Binding determinants of an antibody Fv against a Palleronia AsnC family protein

A surface that mixes charged and nonpolar groups poses a twofold problem: a binder must cover the nonpolar ones while replacing the water it strips from the charged ones. The target here is an AsnC family protein from Palleronia, possibly a single domain of it, and the binder is an antibody Fv. All structures and binding effects below are computed, and none is measured in a laboratory.

Target sequence: MMNCVFIHLRCRPGSTYRVADALALKELHSELYSTSGDWDLLMKVYIPEGQDVGRFINDNFLDIEDIERSLTTLTFKAF

Starting design: VH: QVQLQQSGAEVKKPGSSVKVSCKASGGTFSKTLISWVRQAPGQGLEWMGGIAPKFGRTNYAQKFQGRVTITADESTSTAYMELSSLRSEDTAVYYCAQLSYFSFERSYWGKGTLVTVSS VL: SYVLTQPPSASGTPGQRVAISCSGSNSNSGFPSVHWYQQLPGAAPKLLIYSFDDRASGVPDRFSGSNSGTSASLAISRLQSEDEADYYCAAWFYNKKAKVFGGGTKVTVL

Folding the sequences together gives this model.
């Protein structure tokens, strides 16, 4: 079973599409949204069961320098 | 819907180069990923590389590094794949494919371009 | 380099369920994301499943994907004659910065 997580990203001003460009080339997310409010992007990612979620995200997504903050929301069941 | 129109079939000699075009219509080109995938006769699919056209960021498969160049022209909504130093084993159908940054549920493929390398 | 292994063929009769496996030679933390493609005879590939189990737009619900951590599976329920095609899995291998396709599975409807 795969763990579904949602990752909010706050990007350096003016860089949101540059960050989206870098994420798209990785082809790791299921869905990616531009959002309003305190966050600039919302990303849906499936993570292999048994994998350290924090390490997976750090190793795969956080090498993008224009990301200022992130917030990961774990999920347990979809309805 | 997006449609991808690829350039026509080509016959090339060993050692030459080929440049295949992929023109997108019916969508926003700058918020997409364009990938190039080839298929030799009777064989499976082989990823060559891709480009995010807005900023020109590319990735290439190591096998093709140094021989492949992928580019995009946002003003014409066209991506290009150029393969140099052609060999007979480069004979294949070359496909372009487009994915949106924001929703991978919609994916579009060109019909393919046959490149034949023979002496 | 990393390899995705699929059975070369699978078959079933109309109405049956057929499943196709996709396993990686590097199975440490599994695949970061697995996509499934259908290629009908003489046609370009078409995305069926992205990110293990999400169906692409317009794909019938009889196509489903799953993952067991070290392998992925595509299932075709209520098999129909038009499902006769080649099926490929694919994944991005971050350490190689490359997308890899499996060798393909020819599905025959008997």
């Amino acid at each position: 079973m795969m763990n579904c997580v949602f990752i909010h990203l706050r990007c350096r001003p003016g860089s949101t599409y540059r960050v989206a460009d870098a994420l798209a080339l990785k082809e790791l997310h299921s869905e990616l949204y531009s959002t309003s409010g305190d966050w600039d992007l919302l990303m849906k990612v499936y993570i292999p069961e048994g994998q350290d979620v924090g390490r997976f995200i750090n190793d795969n997504f956080l090498d993008i320098e224009d990301i200022e903050r992130s917030l990961t929301t774990l999920t347990f069941k979809a309805f | 819907q997006v449609q991808l129109q690829q350039s026509g079939a080509e016959v090339k000699k060993p050692g030459s180069s080929v440049k295949v075009s992929c023109k997108a219509s019916g969508g926003t080109f700058s918020k997409t990923l364009i990938s190039w995938v080839r298929q030799a006769p009777g064989q499976g699919l082989e990823w060559m590389g891709g480009i995010a056209p807005k900023f020109g960021r590319t990735n290439y498969a190591q096998k093709f590094q140094g021989r492949v160049t992928i580019t995009a022209d946002e003003s014409t909504s066209t991506a290009y794949m150029e393969l140099s130093s052609l060999r007979s084993e480069d004979t294949a159908v070359y496909y372009c494919a487009q994915l949106s940054y924001f929703s991978f549920e919609r994916s579009y493929w060109g019909k393919g371009t046959l490149v034949t390398v023979s002496s | 380099s990393y390899v995705l292994t699929q059975p070369p063929s699978a078959s079933g009769t109309p109405g049956q369920r057929v499943a196709i496996s996709c396993s990686g030679s590097n199975s440490n933390s599994g695949f970061p994301s697995v996509h499934w493609y259908q290629q009908l005879p003489g046609a370009a590939p078409k995305l069926l499943i992205y990110s293990f189990d999400d169906r692409a737009s317009g794909v019938p619900d009889r196509f489903s994907g799953s993952n067991s951590g070290t392998s992925a599976s595509l299932a075709i329920s209520r098999l129909q004659s038009e499902d006769e095609a080649d099926y490929y899995c694919a994944a991005w291998f971050y350490n190689k910065k490359a997308k890899v396709f499996g060798g393909g599975t020819k599905v025959t409807v008997l």

The prefixes H: and L: mark the binder's heavy and light chains, and unprefixed residues belong to the target. Numbering is sequential along each chain. Each trial modifies the template, meaning the best design so far. The first template has no reliably modelled position on the target.

Trial 1. The H: leucine 99 to asparagine variant, modelled with the target, is seemingly no different as a binder. This CDR-H3 substitution exchanges a nonpolar side chain for an amide of similar size. Neither design settles into a definite complex, so no contacts can be compared, and the template stays.

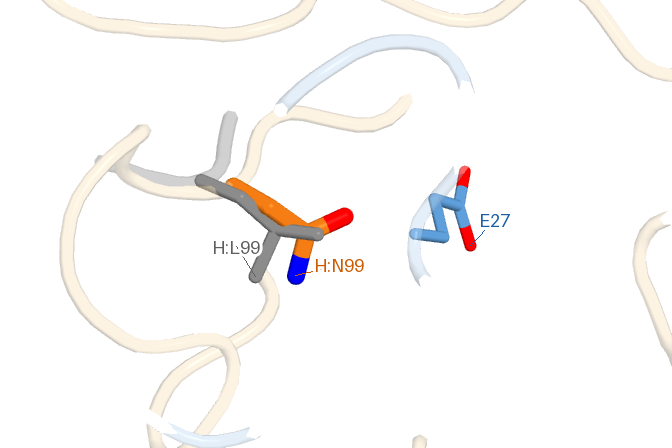
H: leucine 99 to asparagine, shown with Glu27, with the old side chain in gray, the new one in orange and the target in blue. Only one of the repeated predictions is pictured each time, with dashes for its possible hydrogen bonds; a bond that most other predictions lack is treated as absent in the text.

Trial 2. If we introduce H: phenylalanine 55 to leucine and H: leucine 99 to phenylalanine, we see looser predicted binding. CDR-H2 loses an aromatic ring and CDR-H3 gains one. The binding arrangement remains uncertain, leaving no structural explanation, and both substitutions are dropped.

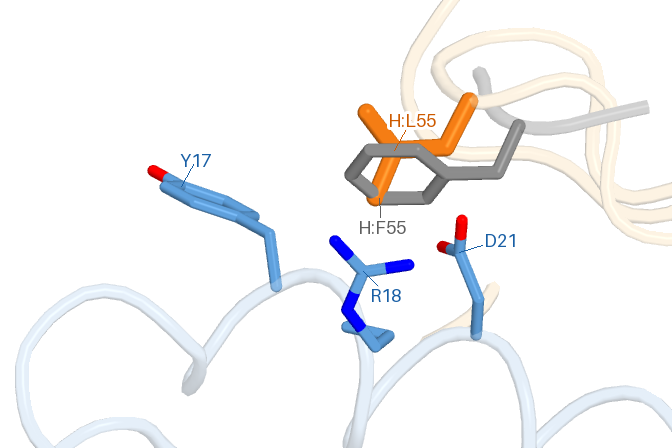
H: phenylalanine 55 to leucine, shown with Tyr17, Arg18 and Asp21.

Trial 3. In the presence of L: serine 29 to arginine and L: serine 51 to asparagine, predicted binding appears diminished. Larger polar side chains enter CDR-L1 and CDR-L2 without giving the Fv a defined position. The loss cannot be assigned to either, and neither is kept.

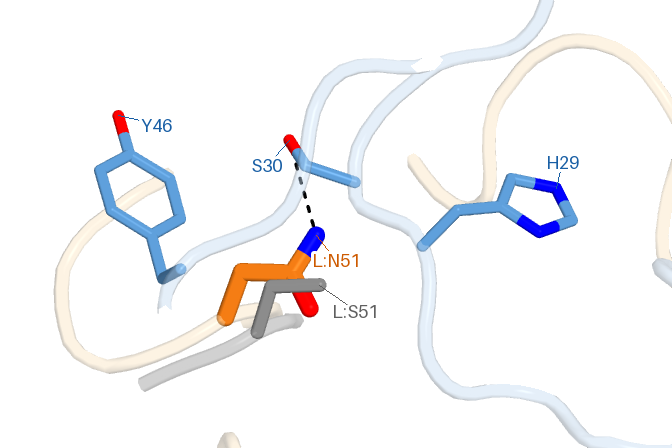
L: serine 51 to asparagine, shown with His29, Ser30 and Tyr46.

Trial 4. With L: tryptophan 92 to arginine, predicted binding goes up. A well-defined complex now emerges. In CDR-L3, L:Arg92 forms a salt bridge with Glu27, hydrogen-bonds to the Lys26 backbone and lies against Lys26 and Leu28. Here a target helix ends in a loop, and a flexible, positive hydrogen-bond donor probably suits the exposed carbonyl and carboxylate better than a rigid indole. This variant becomes the template.

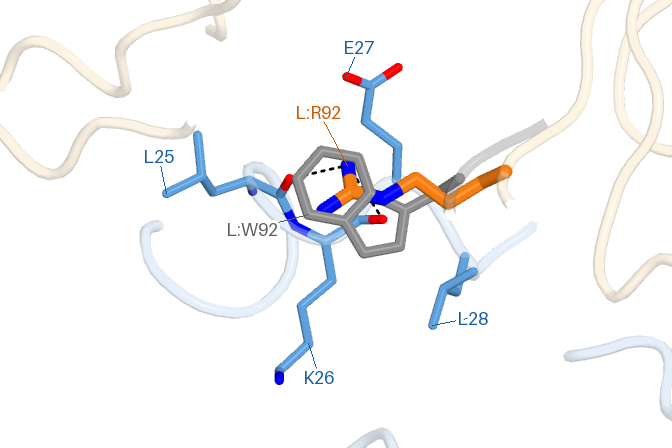
L: tryptophan 92 to arginine, shown with Leu25, Lys26, Glu27 and Leu28.

Trial 5. With H: phenylalanine 55 to tryptophan, H: arginine 57 to histidine and L: tyrosine 94 to leucine in place, the target is predicted to be engaged worse than by the template. Before the change, H:Phe55 rests on Arg18 and Asp21, and L:Tyr94 on Phe56 and Asn60. H:Arg57 pairs with Asp21, hydrogen-bonds to the Arg18 backbone and touches Ala22. Afterwards the complex is no longer well defined. A shorter, mostly neutral histidine is unlikely to preserve the salt bridge, but any of the three could be responsible. All are discarded.

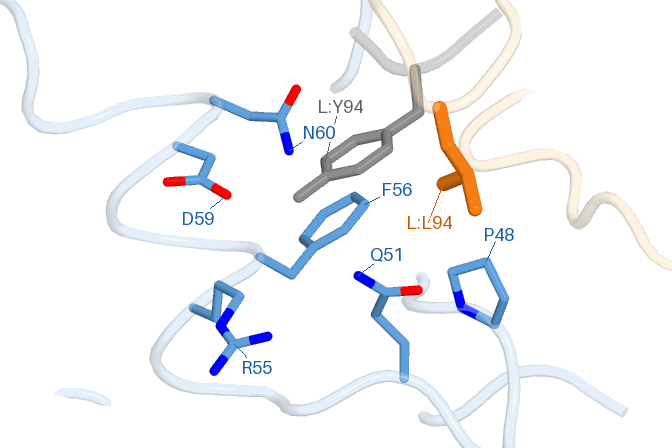
L: tyrosine 94 to leucine, shown with target residues including Phe56, Asp59 and Asn60.

Trial 6. The variant with H: phenylalanine 55 to tyrosine and L: tyrosine 94 to histidine is seemingly no different as a binder in the model. In CDR-H2, H:Tyr55 retains Arg18 and Asp21 and also reaches Tyr17. In CDR-L3, the smaller L:His94 keeps Asn60 but loses Phe56. These ring exchanges may each be tolerated, or they may offset one another. The template is unchanged.

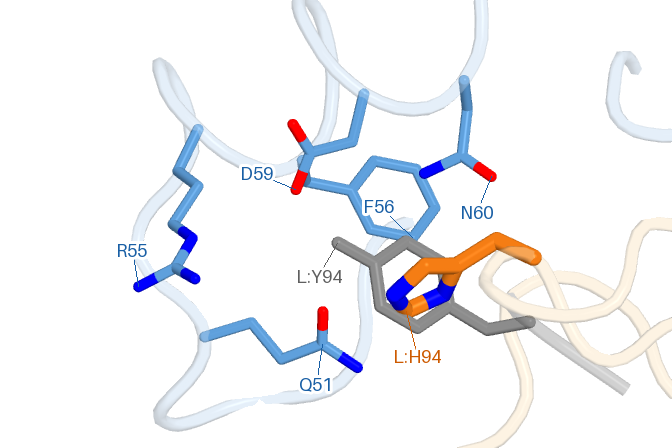
L: tyrosine 94 to histidine, shown with target residues including Phe56 and Asn60.

Trial 7. Introducing H: phenylalanine 102 to serine and L: serine 51 to valine gives tighter predicted binding. CDR-H3 gives up ring contacts with Tyr17, Leu32 and Tyr33, but H:Ser102 makes a main-chain hydrogen bond with the backbone of Leu32. A small side chain may let the loop approach this strand more closely. L:Val51 keeps the contact with Ser30 and adds Tyr46, while L:Asp54 is no longer close to the like-charged Glu31. The contributions are not separated, and both substitutions enter the template.

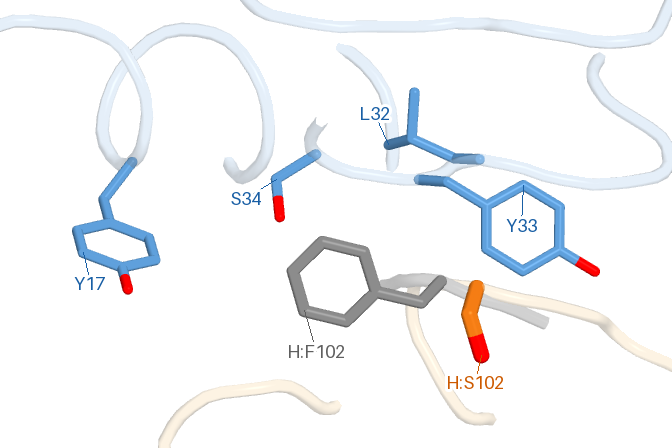
H: phenylalanine 102 to serine, shown with Tyr17, Leu32, Tyr33 and Ser34.

Trial 8. In the presence of L: aspartate 53 to isoleucine, predicted binding appears greatly enhanced. The CDR-L2 aspartate has no persistent partner, whereas L:Ile53 packs against Met2 and Tyr46. A branched hydrocarbon can cover these side chains without the cost of dehydrating a carboxylate, which probably underlies the gain. Elsewhere, L:His35 gains hydrogen bonds to Glu27, and H:Ala52 replaces H:Asn59 against Leu25. The substitution is carried forward.

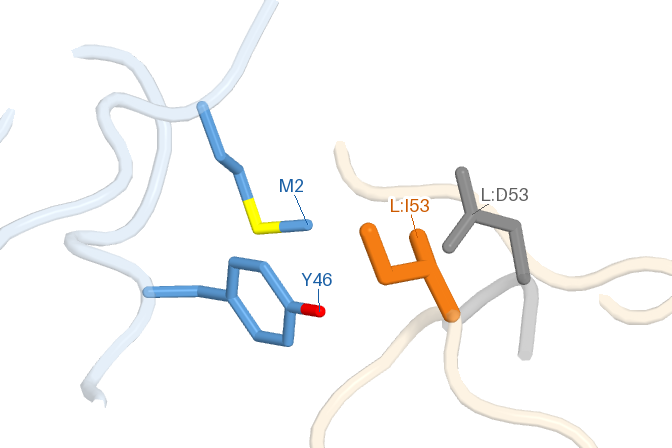
L: aspartate 53 to isoleucine, shown with Met2 and Tyr46.

Trial 9. With L: valine 51 to serine and L: lysine 99 to arginine, predicted binding stays about level. L:Ser51 retains Ser30 but loses Leu28 and Tyr46, and L:Asp54 loses its hydrogen bond to Tyr46. In CDR-L3, L:Arg99 trades the lysine's salt bridge with Glu27 for hydrogen bonds to the Lys26 and Glu27 backbone. Either the changes balance or both are minor, and the template stays.

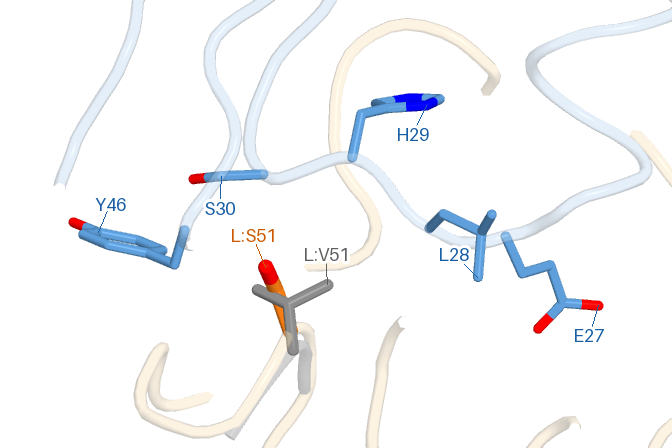
L: valine 51 to serine, shown with target residues including Leu28, Ser30 and Tyr46.

Trial 10. With L: lysine 96 to aspartate in place, the target is predicted to be engaged about as well as by the template. The CDR-L3 lysine only grazes Lys26 and Asp63. The aspartate forms a salt bridge with Lys26 but also sits near Asp63, so attraction and repulsion plausibly cancel. It is not adopted.

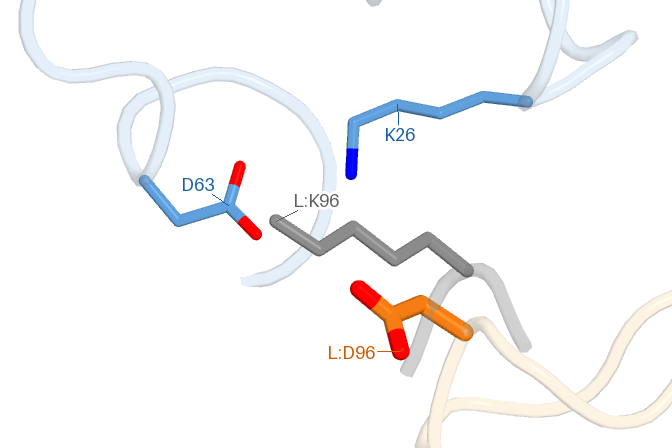
L: lysine 96 to aspartate, shown with Lys26 and Asp63.

Trial 11. The L: lysine 99 to arginine variant, modelled without other changes, is seemingly no different as a binder. L:Arg99 keeps the Glu27 salt bridge and adds hydrogen bonds to the Lys26 and Glu27 backbone. However, L:Arg92 loses its own salt bridge with Glu27, suggesting that contacts are largely redistributed. The template stays. Comparison with trial 9 also suggests that valine at L:51 contributes little in this background.

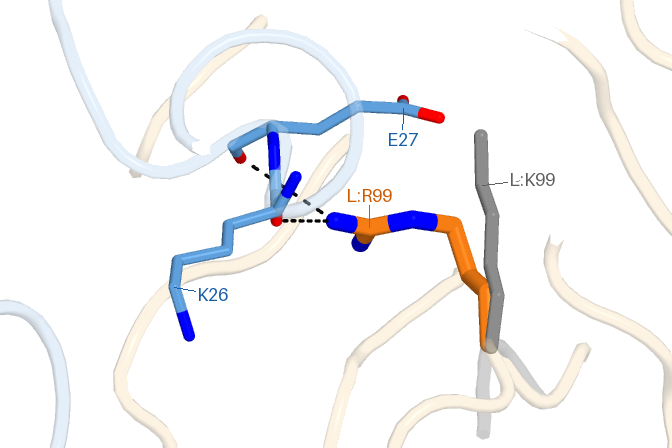
L: lysine 99 to arginine, shown with Lys26 and Glu27.

Trial 12. If we introduce H: lysine 31 to arginine, L: proline 32 to glutamine and L: lysine 99 to arginine, we see tighter predicted binding. In CDR-L1, the proline has no lasting contact, whereas L:Gln32 lies against Leu28 and Asn60 and hydrogen-bonds to the latter. In CDR-H1, H:Arg31 loses the lysine's marginal contact with Tyr17. L:Arg99 again binds the Lys26 and Glu27 backbone and pairs with Glu27, while L:Arg92 loses that pairing. Since L:Arg99 alone is neutral, the glutamine is a plausible source of the gain, although it is not isolated. All three join the template.

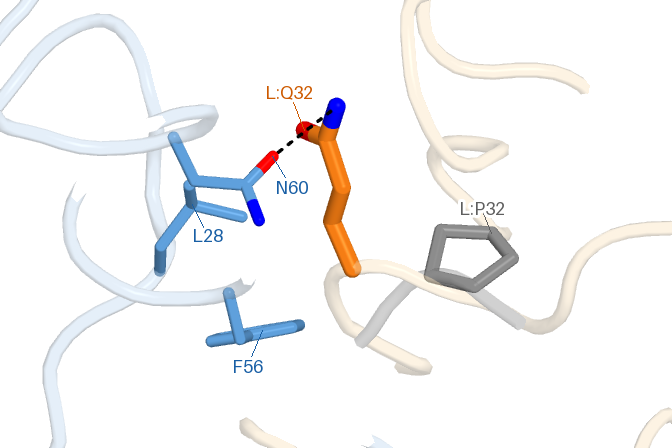
L: proline 32 to glutamine, shown with Leu28, Phe56 and Asn60.

Trial 13. In the presence of L: phenylalanine 31 to arginine, predicted binding appears diminished. The CDR-L1 phenylalanine only brushes Pro48, Gln51 and Phe56, and the arginine hydrogen-bonds to Gln51 through its own backbone, with no evident partner for its charge. Hydrogen bonds from L:Tyr94 to Asp59 and from L:Arg99 to the Glu27 backbone disappear, so the cost may be indirect. The phenylalanine is retained.

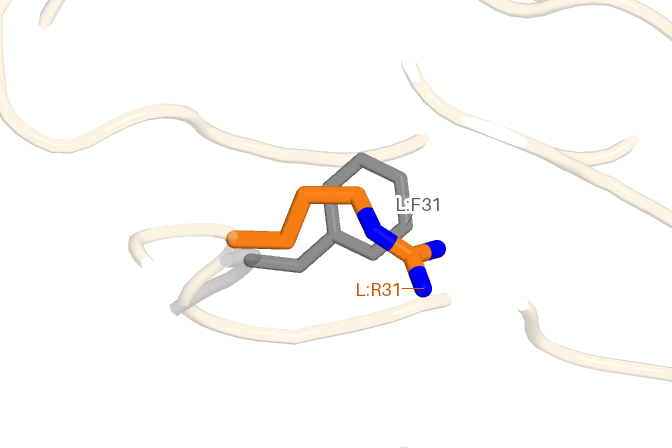
L: phenylalanine 31 to arginine, with no target residue near enough to be drawn.

Trial 14. With H: asparagine 59 to tyrosine, L: phenylalanine 31 to leucine and L: serine 33 to lysine, predicted binding goes down sharply. H:Tyr59 loses the asparagine's contact with Leu25, and L:Leu31 remains peripheral. L:Lys33 gains a salt bridge with Glu27 but forfeits the serine's hydrogen bond to its backbone. L:Val51 also loses Leu28 and His29. The longer lysine may crowd this loop, though the three substitutions cannot be separated. None is kept.

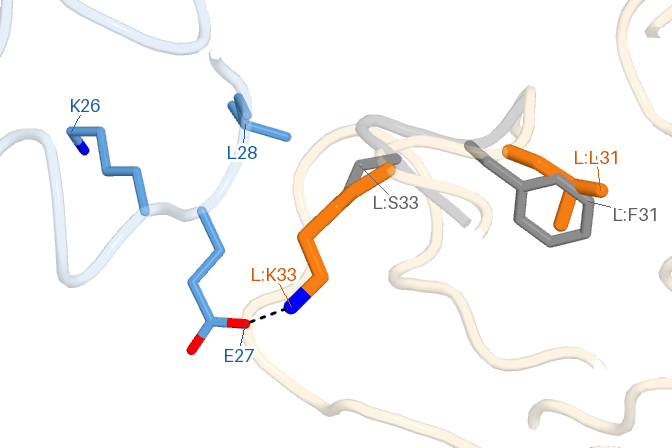
L: serine 33 to lysine and L: phenylalanine 31 to leucine, shown with Lys26, Glu27 and Leu28.

Trial 15. With H: isoleucine 51 to leucine, L: valine 51 to isoleucine and L: phenylalanine 52 to histidine in place, the target is predicted to be engaged far worse than by the template. H:Leu51 still only skims Leu25, and L:Ile51 keeps the valine's partners. L:His52 retains Met2 but loses Pro48, and L:Arg99 loses its hydrogen bond to the Glu27 backbone. A polar ring may suit the Met2 and Pro48 patch poorly, but the contacts do not fully explain so large a loss. The template stays.

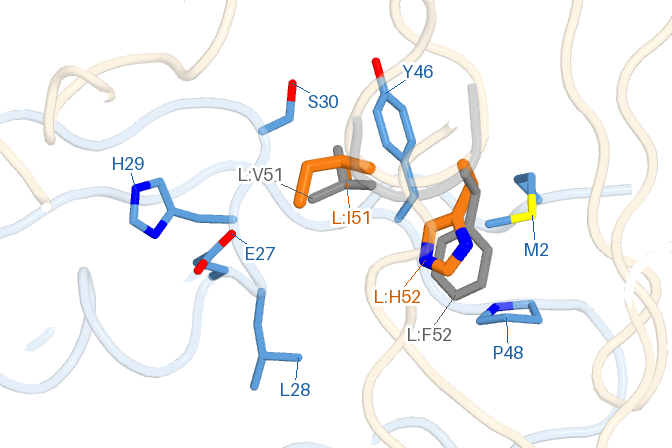
L: valine 51 to isoleucine and L: phenylalanine 52 to histidine, shown with target residues including Met2, Leu28, Tyr46 and Pro48.

The best design is that of trial 12, which has a well-defined modelled interface and is predicted to bind far better than the start. It carries H:Arg31, H:Ser102, L:Gln32, L:Val51, L:Ile53, L:Arg92 and L:Arg99.

Final design: VH: QVQLQQSGAEVKKPGSSVKVSCKASGGTFSRTLISWVRQAPGQGLEWMGGIAPKFGRTNYAQKFQGRVTITADESTSTAYMELSSLRSEDTAVYYCAQLSYSSFERSYWGKGTLVTVSS VL: SYVLTQPPSASGTPGQRVAISCSGSNSNSGFQSVHWYQQLPGAAPKLLIYVFIDRASGVPDRFSGSNSGTSASLAISRLQSEDEADYYCAARFYNKKARVFGGGTKVTVL

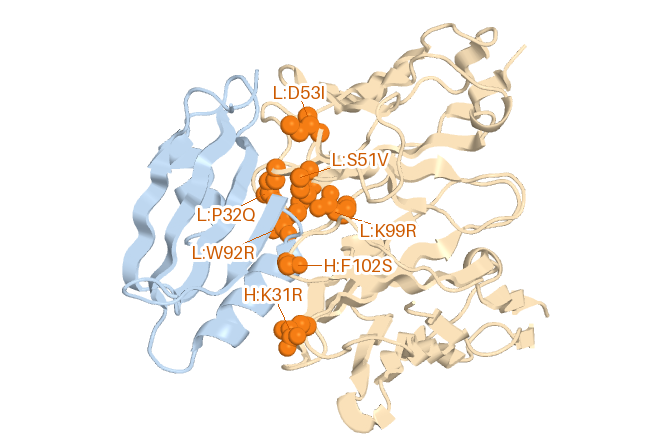
The final complex, with the target in pale blue, the binder in pale orange and side chains that differ from the start as orange spheres.

The predictions favor two features most clearly, each supported by a single substitution: arginine at L:92 against the Lys26 to Leu28 segment, and a nonpolar side chain at L:53 over Met2 and Tyr46. Around Glu27, the models use hydrogen-bond donors at L:33 and L:35 and a positive side chain at L:99, where lysine and arginine perform alike. With less certainty, they favor glutamine at L:32 for Asn60, a small residue at H:102 beside the Leu32 backbone, and phenylalanine at L:52 against Met2 and Pro48. The helix from Tyr17 to Leu25 is covered by H:Phe55, H:Arg57, H:Asn59 and H:Tyr101, while L:Tyr94 meets Phe56 and Asp59.

The predictions disfavor aspartate at L:53, tryptophan at L:92 and arginine at L:31. Larger side chains at L:33 and H:59, and histidine at H:57 or L:52, warrant caution, although each appears only in combination. Extra salt bridges offer no assured gain in the models, particularly where a like charge is nearby or the target's charge already has a partner.